The target was an FHA domain-containing protein from Nannocystis: MDEPTPDLQAPDLWLVLDDVHPSLGQRGLGPGSRWPIPPGSRLTVGVRAVDHIQLPRPRDALLGGQTAYVLVRRDDDRVEVQHTGHIGHFRLGGRILNNTVHPPPALAPGEAVDLLTVDGELALRLRLQAGT

The starting binder was a nanobody (VHH): QVQLVESGGGMVQPGGSLRLSCAASGFTFSNYYMSWVRRAPGKGPEWVSYIFPNGNSVIYADSVKGRFTISRDNAKNTLYLQMNSLKPEDTALYYCARLSSRVTKPKTYWGQGTQVTVSS

The predicted pose of the binder on its target:
């Protein structure tokens, strides 16, 4: 059966990888990749085998050899993004954020967060997308 | 074409266990994220769990963590949900879903559902 029931819906929120530094991309994981974010879930992004979204380890010291990059956590309708490394900075709405900001910044549907290197290059861009 | 057929539902008392299966055909099963979604009487659909294509990562809703285990057997094209410590609030029609991991091909495919009823 190709059609769902009339009142059954796909996941309502998705994390989208809009852009990624060439050193962090790989086949099957690059711009246009997406992951559901159900209520109460968390997703980790990094280069470790335990990360949900595992990126290749960069050949350069792009983020200073760090292995954990981003924690995405959803509580009800609020989706928080936390920079979990010590190197680089988040950019949200054109503003560079303090890595110690509390609570971590939240994304509304359509918004994106950038992880920047110390030199200001884009390491990755993650966007929150409403479902379908 | 794409076919998802759920089975393993039934009636069970609180504290009991059930194992749901979803037989998949018509696509390369090991390439896709798979999910379980449930719909309780009088409520909207609730996402339960999903599993990565190679089975190495799983994500759960808070309401089922520690009680439910999603798994897959890519050699048998089958998705599973082991449900332990069942509660009356777990009563629902449970659907298997094939998710798209790409914004350019967003279609989700669903099975017909299998009923789970937890009552004393």
């Amino acid at each position: 059966m190709d059609e769902p029931t009339p009142d059954l819906q796909a996941p309502d929120l998705w994390l989208v990888l809009d852009d990624v530094h060439p050193s962090l991309g790989q086949r099957g994981l690059g711009p246009g990749s997406r992951w559901p974010i159900p209520p109460g879930s968390r997703l980790t992004v990094g280069v470790r085998a335990v990360d949900h979204i595992q990126l290749p380890r960069p050949r350069d010291a792009l983020l200073g050899g760090q292995t954990a990059y981003v924690l995405v956590r959803r509580d009800d309708d609020r989706v928080e993004v936390q920079h979990t490394g010590h190197i680089g900075h988040f950019r949200l709405g054109g503003r560079i954020l303090n890595n110690t900001v509390h609570p971590p910044p939240a994304l509304a549907p359509g918004e994106a967060v950038d992880l920047l290197t110390v030199d200001g290059e884009l390491a990755l861009r993650l966007r929150l997308q409403a479902g379908t | 074409q794409v076919q998802l057929v759920e089975s393993g539902g039934g009636m069970v008392q609180p504290g009991g266990s059930l194992r749901l299966s979803c037989a998949a055909s018509g696509f390369t099963f090991s390439n896709y994220y798979m999910s379980w979604v449930r719909r309780a009487p009088g409520k909207g659909p609730e996402w339960v769990s999903y599993i990565f294509p190679n089975g190495n990562s799983v994500i759960y809703a808070d309401s089922v963590k520690g009680r439910f285990t999603i798994s897959r057997d890519n050699a048998k094209n089958t998705l599973y949900l082991q449900m332990n410590s069942l509660k009356p609030e777990d009563t629902a029609l449970y659907y298997c879903a094939r998710l798209s991991s790409r914004v350019t091909k967003p279609k989700t495919y669903w099975g017909q559902g299998t009923q789970v009823t937890v009552s004393s």

Residues are numbered sequentially along each chain, not by an antibody scheme. Structures and outcomes alike were computed, not measured, so every effect on binding is an untested prediction.

The site centred on the target strand from Gly32 to Pro36. The binder's CDR3 paired with it through backbone hydrogen bonds, while CDR1 and CDR2 covered target Trp35, Pro36, Pro38, Leu43 and His52. Binder framework residues Pro45, Tyr95 and Trp110 gathered around Leu8 in a target loop.

## Step 1: Ser57Ala

Ser57Ala was likely an improvement. This CDR2 serine had only grazed target Asp51 and His52, and alanine kept a light touch on His52. Elsewhere, binder Tyr33 gained a hydrogen bond to the backbone of target Arg34 and packing against Pro36. The serine hydroxyl seemed dispensable, and removing it may have let the loops settle better. The variant became the incumbent.

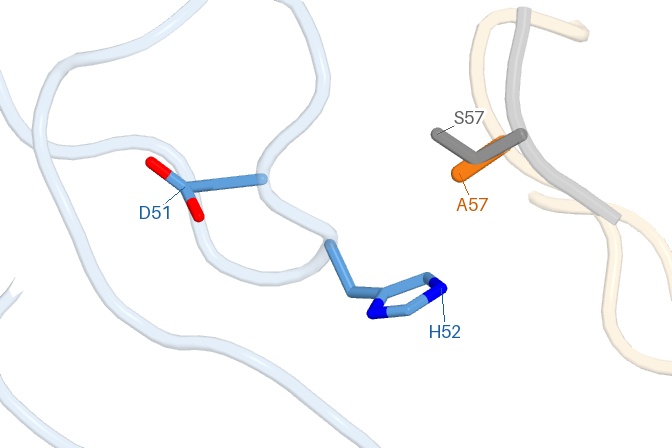
Ser57Ala, with the old side chain gray, the new one orange, and target Asp51 and His52 blue. The close-ups each come from a single predicted structure, whose polar contacts are dashed; a bond that most other predictions lack is treated as absent in the text.

## Step 2: Arg102Ser

For the Arg102Ser variant, predicted binding deteriorated sharply. The CDR3 arginine had lain against target Gly32 and hydrogen-bonded to Ser33 and the Pro31 backbone, while its own backbone bonded to target Arg34. With serine, no reliable binding arrangement emerged, perhaps because so short a side chain could not span that stretch.

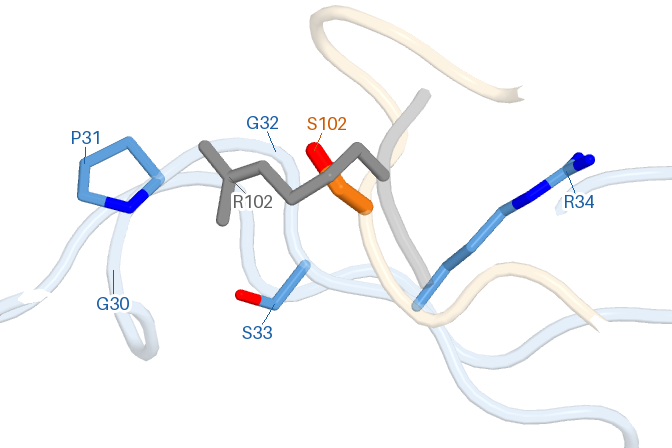
Arg102Ser beside target residues Gly30 through Arg34.

## Step 3: Leu99Glu

Carrying Leu99Glu, the modelled complex appeared far less stable than the incumbent. The CDR3 leucine had rested on target Pro11, and the variant could not be placed with confidence. A carboxylate against a proline ring would probably give up water without finding a polar partner.

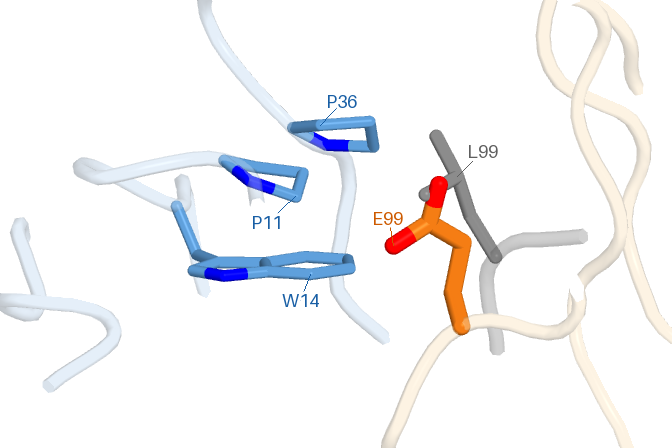
Leu99Glu with target Pro11, Trp14 and Pro36.

## Step 4: Ile59His

Ile59His was likely a major setback. In CDR2, isoleucine had packed against target Leu43 and His52. Histidine left the binder's position uncertain, so its contacts were unknown, but a flat, polar ring may have fitted poorly where a branched hydrocarbon had been.

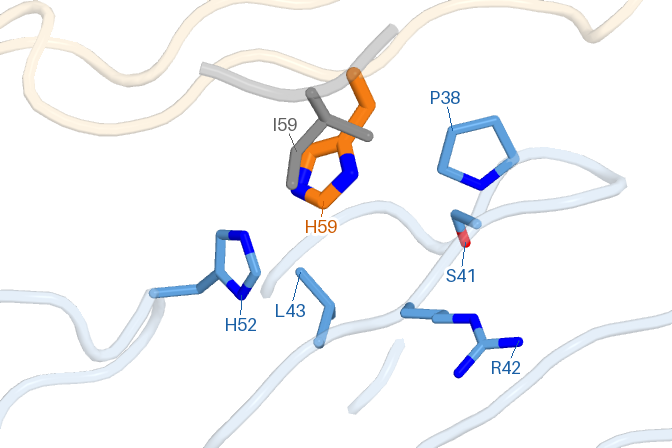
Ile59His with target Pro38, Leu43, His52 and their neighbours.

## Step 5: Ser100Arg

For the Ser100Arg variant, binding was predicted to weaken greatly. The backbone of this CDR3 serine had hydrogen-bonded to target Arg34, and the variant gave no trustworthy complex. Arginine could in principle make the same backbone bond, which pointed to its bulk, or its positive charge near target Arg34, as the difficulty.

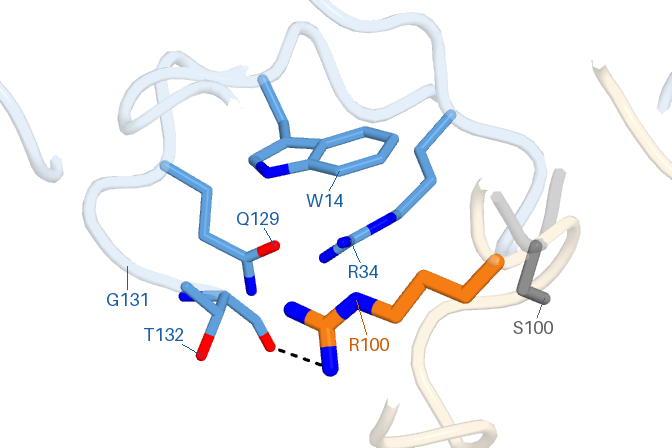
Ser100Arg with target Trp14, Arg34, Gln129, Gly131 and Thr132.

## Step 6: Val103Ala

With Val103Ala, the computed complex looked much less stable than the incumbent. The CDR3 valine had nestled among target Val16, Gly32 and Arg34, pairing backbone to backbone with Gly32. The alanine variant found no convincing placement. Trimming the side chain plausibly removed packing that held the backbones in register.

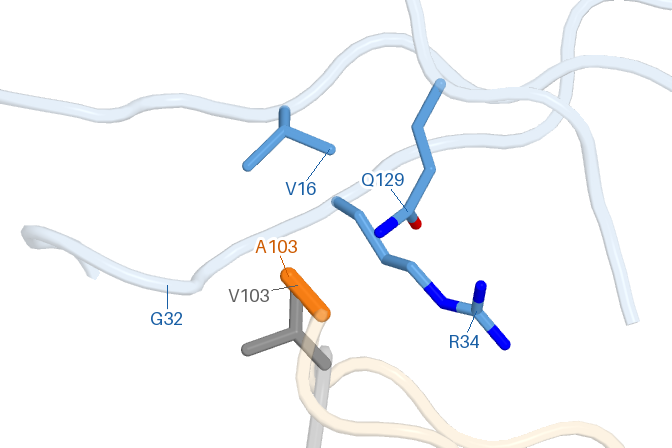
Val103Ala with target Val16, Gly32, Arg34 and Gln129.

## Step 7: Ser101Glu

Ser101Glu was probably a large setback. This CDR3 serine had shared a main-chain hydrogen bond with target Arg34. Although glutamate might seem a natural partner for arginine, the variant had no dependable binding mode. The longer, charged side chain may have disturbed the close approach of the two backbones.

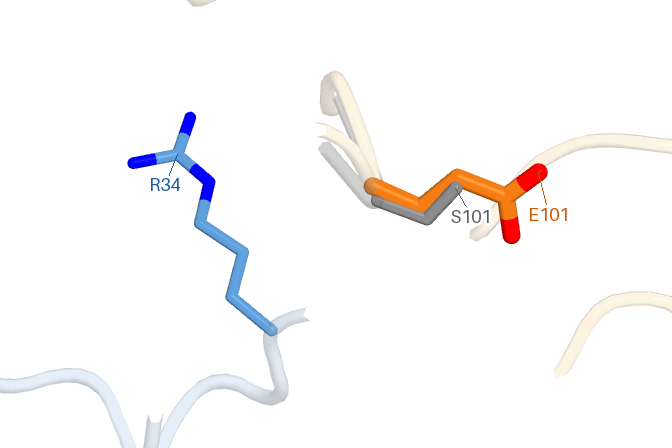
Ser101Glu beside target Arg34.

## Step 8: Tyr50Ile

For the Tyr50Ile variant, predicted binding improved. The CDR2 tyrosine had covered target Pro36 and Pro38 and hydrogen-bonded to the Pro36 backbone. Isoleucine gave up the bond but stayed against both prolines, suggesting that nonpolar packing mattered more here.

Binder Tyr33 also gained contact with target Trp14 and lost its hydrogen bond to Trp35, while binder Ile59 came away from target Leu43 and His52. These mixed changes did not fully explain the gain. The incumbent became Tyr50Ile/Ser57Ala.

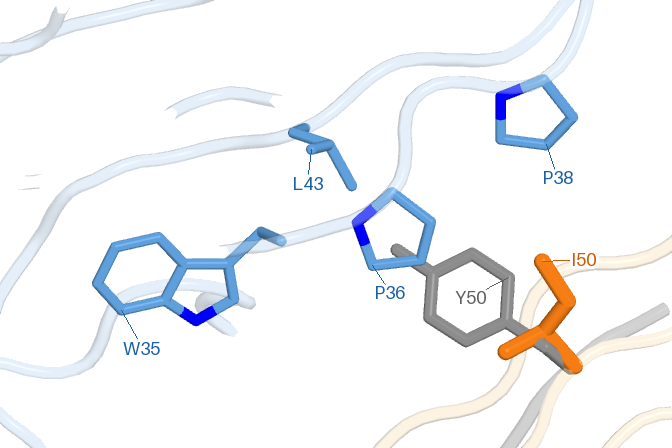
Tyr50Ile with target Trp35, Pro36, Pro38 and Leu43.

## Step 9: Asn31Asp

Carrying Asn31Asp, the modelled complex appeared far less stable than the incumbent. Neither residue at this CDR1 position made lasting contact with the target. Nearby, binder Tyr33 regained its hydrogen bond to target Trp35 and left Trp14. The contacts did not account for so large a loss, though the added negative charge may have acted indirectly.

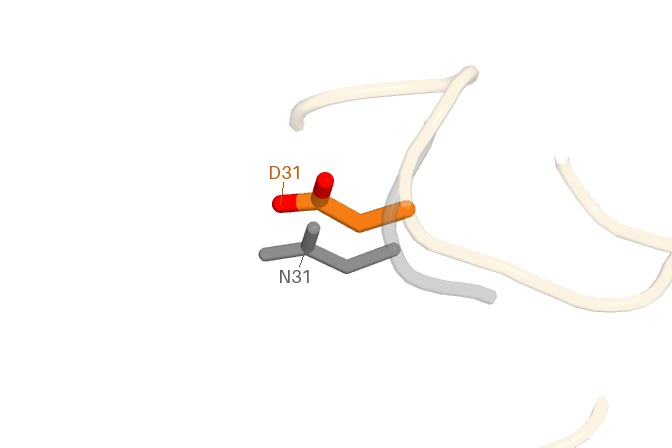
Asn31Asp, with no target residue near enough to draw.

## Step 10: Arg102Tyr

Arg102Tyr was likely a severe setback. In the incumbent, the arginine ran along target Gly32 and Ser33, hydrogen-bonding to Ser33 and the Pro31 backbone. Tyrosine yielded no well-defined complex. Taken with the serine result, this suggested that bulk alone could not replace arginine's flexible reach and hydrogen-bond donors.

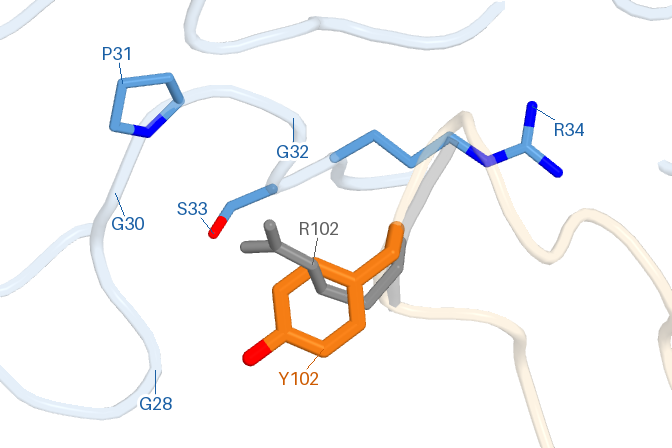
Arg102Tyr with target Gly28 and Gly30 through Arg34.

## Step 11: Val103Met

For the Val103Met variant, expected binding fell steeply. Valine had still been seated against target Val16, Gly32 and Arg34, whereas methionine left the docking unresolved. Since a smaller and a longer nonpolar residue both fared badly, the spot seemed to call for valine's compact, branched shape.

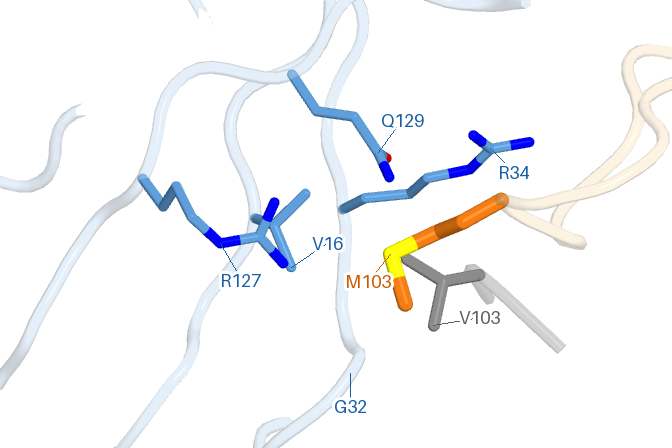
Val103Met with target Val16, Gly32, Arg34, Arg127 and Gln129.

## Step 12: Arg102Ser

With Arg102Ser, now on the Tyr50Ile/Ser57Ala background, the computed complex again looked much less stable than the incumbent. Arginine's contacts along target Pro31, Gly32 and Ser33 gave way to an uncertain placement. The swap at binder position 50 had apparently not relieved the dependence on this arginine.

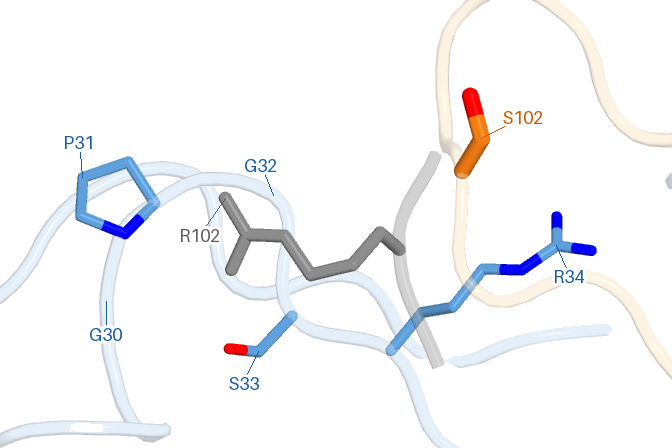
Arg102Ser alongside target Gly30, Pro31, Gly32, Ser33 and Arg34.

## Step 13: Tyr33Met

Tyr33Met was likely a large improvement. The CDR1 tyrosine had touched target Trp14, Arg34, Trp35 and Pro36 and hydrogen-bonded to the Arg34 backbone. Methionine kept only the packing on Trp35 and Pro36. Binder Leu99 also lost contact with target Trp14, and binder Ser100 lost its backbone bond to target Arg34.

The gains lay in CDR2, where binder Asn54 hydrogen-bonded to the backbone of target Ala49, binder Asn56 leaned on that alanine, and binder Ala57 met target Val50. A slimmer, flexible side chain may have let CDR2 close onto this target loop. The incumbent became Tyr33Met/Tyr50Ile/Ser57Ala.

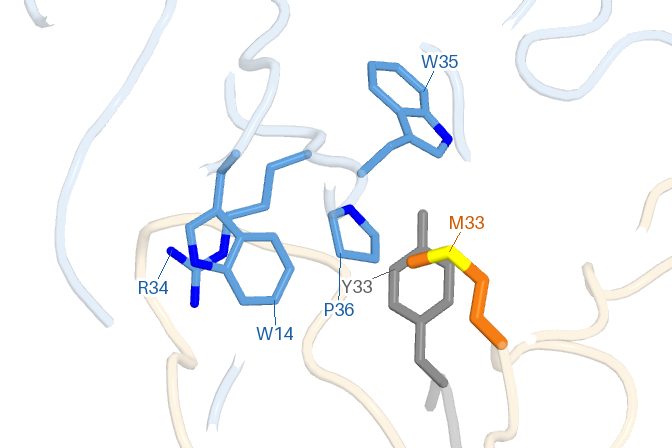
Tyr33Met with target Trp14, Arg34, Trp35 and Pro36.

## Step 14: Val58Trp

For the Val58Trp variant, predicted binding deteriorated. Both residues hydrogen-bonded through their backbone to target His52. Binder Ile59 picked up target Ser41, but binder Asn56, Ala57 and Trp110 lost their packing on target Ala49, Val50 and Gln9, respectively. The bulky indole made no contact of its own and may have shifted CDR2.

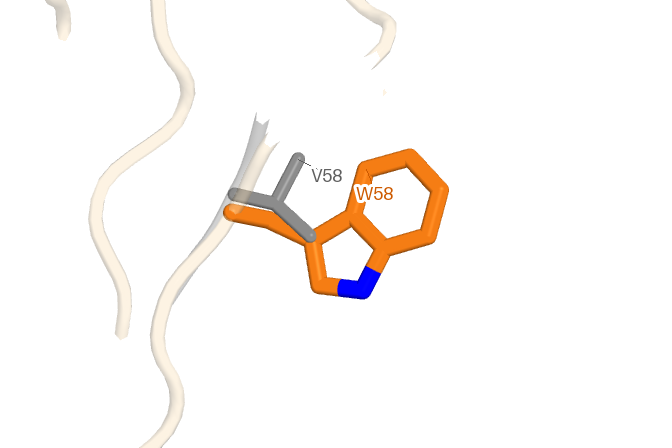
Val58Trp, with no target residue within drawing distance.

## Step 15: Ser100Glu

Carrying Ser100Glu, the modelled complex appeared far less stable than the incumbent. Serine had by now packed against target Trp14 and hydrogen-bonded to Arg34. Glutamate made only a backbone bond to Arg34, and binder Met33 lost contact with target Trp35. Because arginine had also fared badly here, size seemed a better explanation than the sign of the charge.

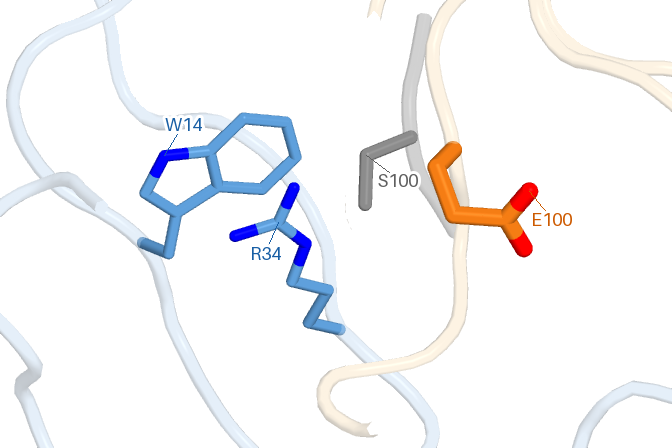
Ser100Glu with target Trp14 and Arg34.

## The final design and the target's preferences

The best design overall was Tyr33Met/Tyr50Ile/Ser57Ala, with a confidently modelled interface and far better predicted binding than the start: QVQLVESGGGMVQPGGSLRLSCAASGFTFSNYMMSWVRRAPGKGPEWVSIIFPNGNAVIYADSVKGRFTISRDNAKNTLYLQMNSLKPEDTALYYCARLSSRVTKPKTYWGQGTQVTVSS

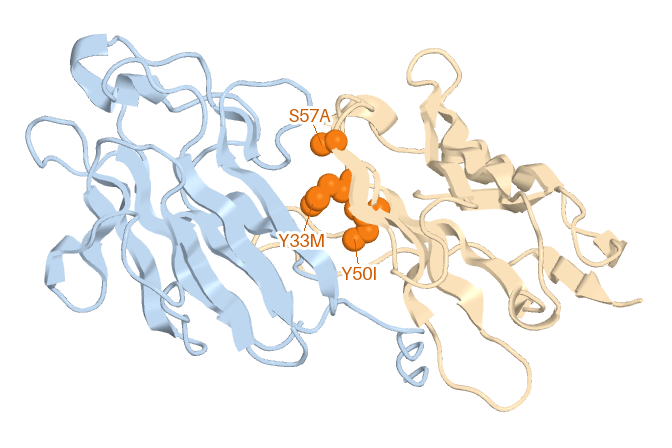
The final complex, with the target pale blue, the binder pale orange, and the side chains changed by Tyr33Met/Tyr50Ile/Ser57Ala as orange spheres.

The predictions favored a CDR3 fitted closely to the target strand from Gly32 to Arg34. That meant nonpolar leucine at binder position 99 against target Pro11, small serines at 100 and 101, arginine at 102 bonding to target Pro31 and Ser33, and compact valine at 103 against target Val16. Every swap tried in this loop carried a large predicted cost.

Over target Trp35, Pro36 and Pro38, the predictions favored nonpolar side chains slimmer than tyrosine, namely methionine at binder position 33 and isoleucine at 50, even at the price of hydrogen bonds. Alanine suited binder position 57, within a CDR2 that lay along target Ala49, Val50 and His52. The framework contacts around target Leu8 and Gln9 were present at both start and finish but were never probed.

The changes to avoid were long, charged side chains at binder positions 99 to 101, replacing Arg102, resizing Val103, histidine at 59, tryptophan at 58 and aspartate at 31, even though that last position had no steady contact with the target.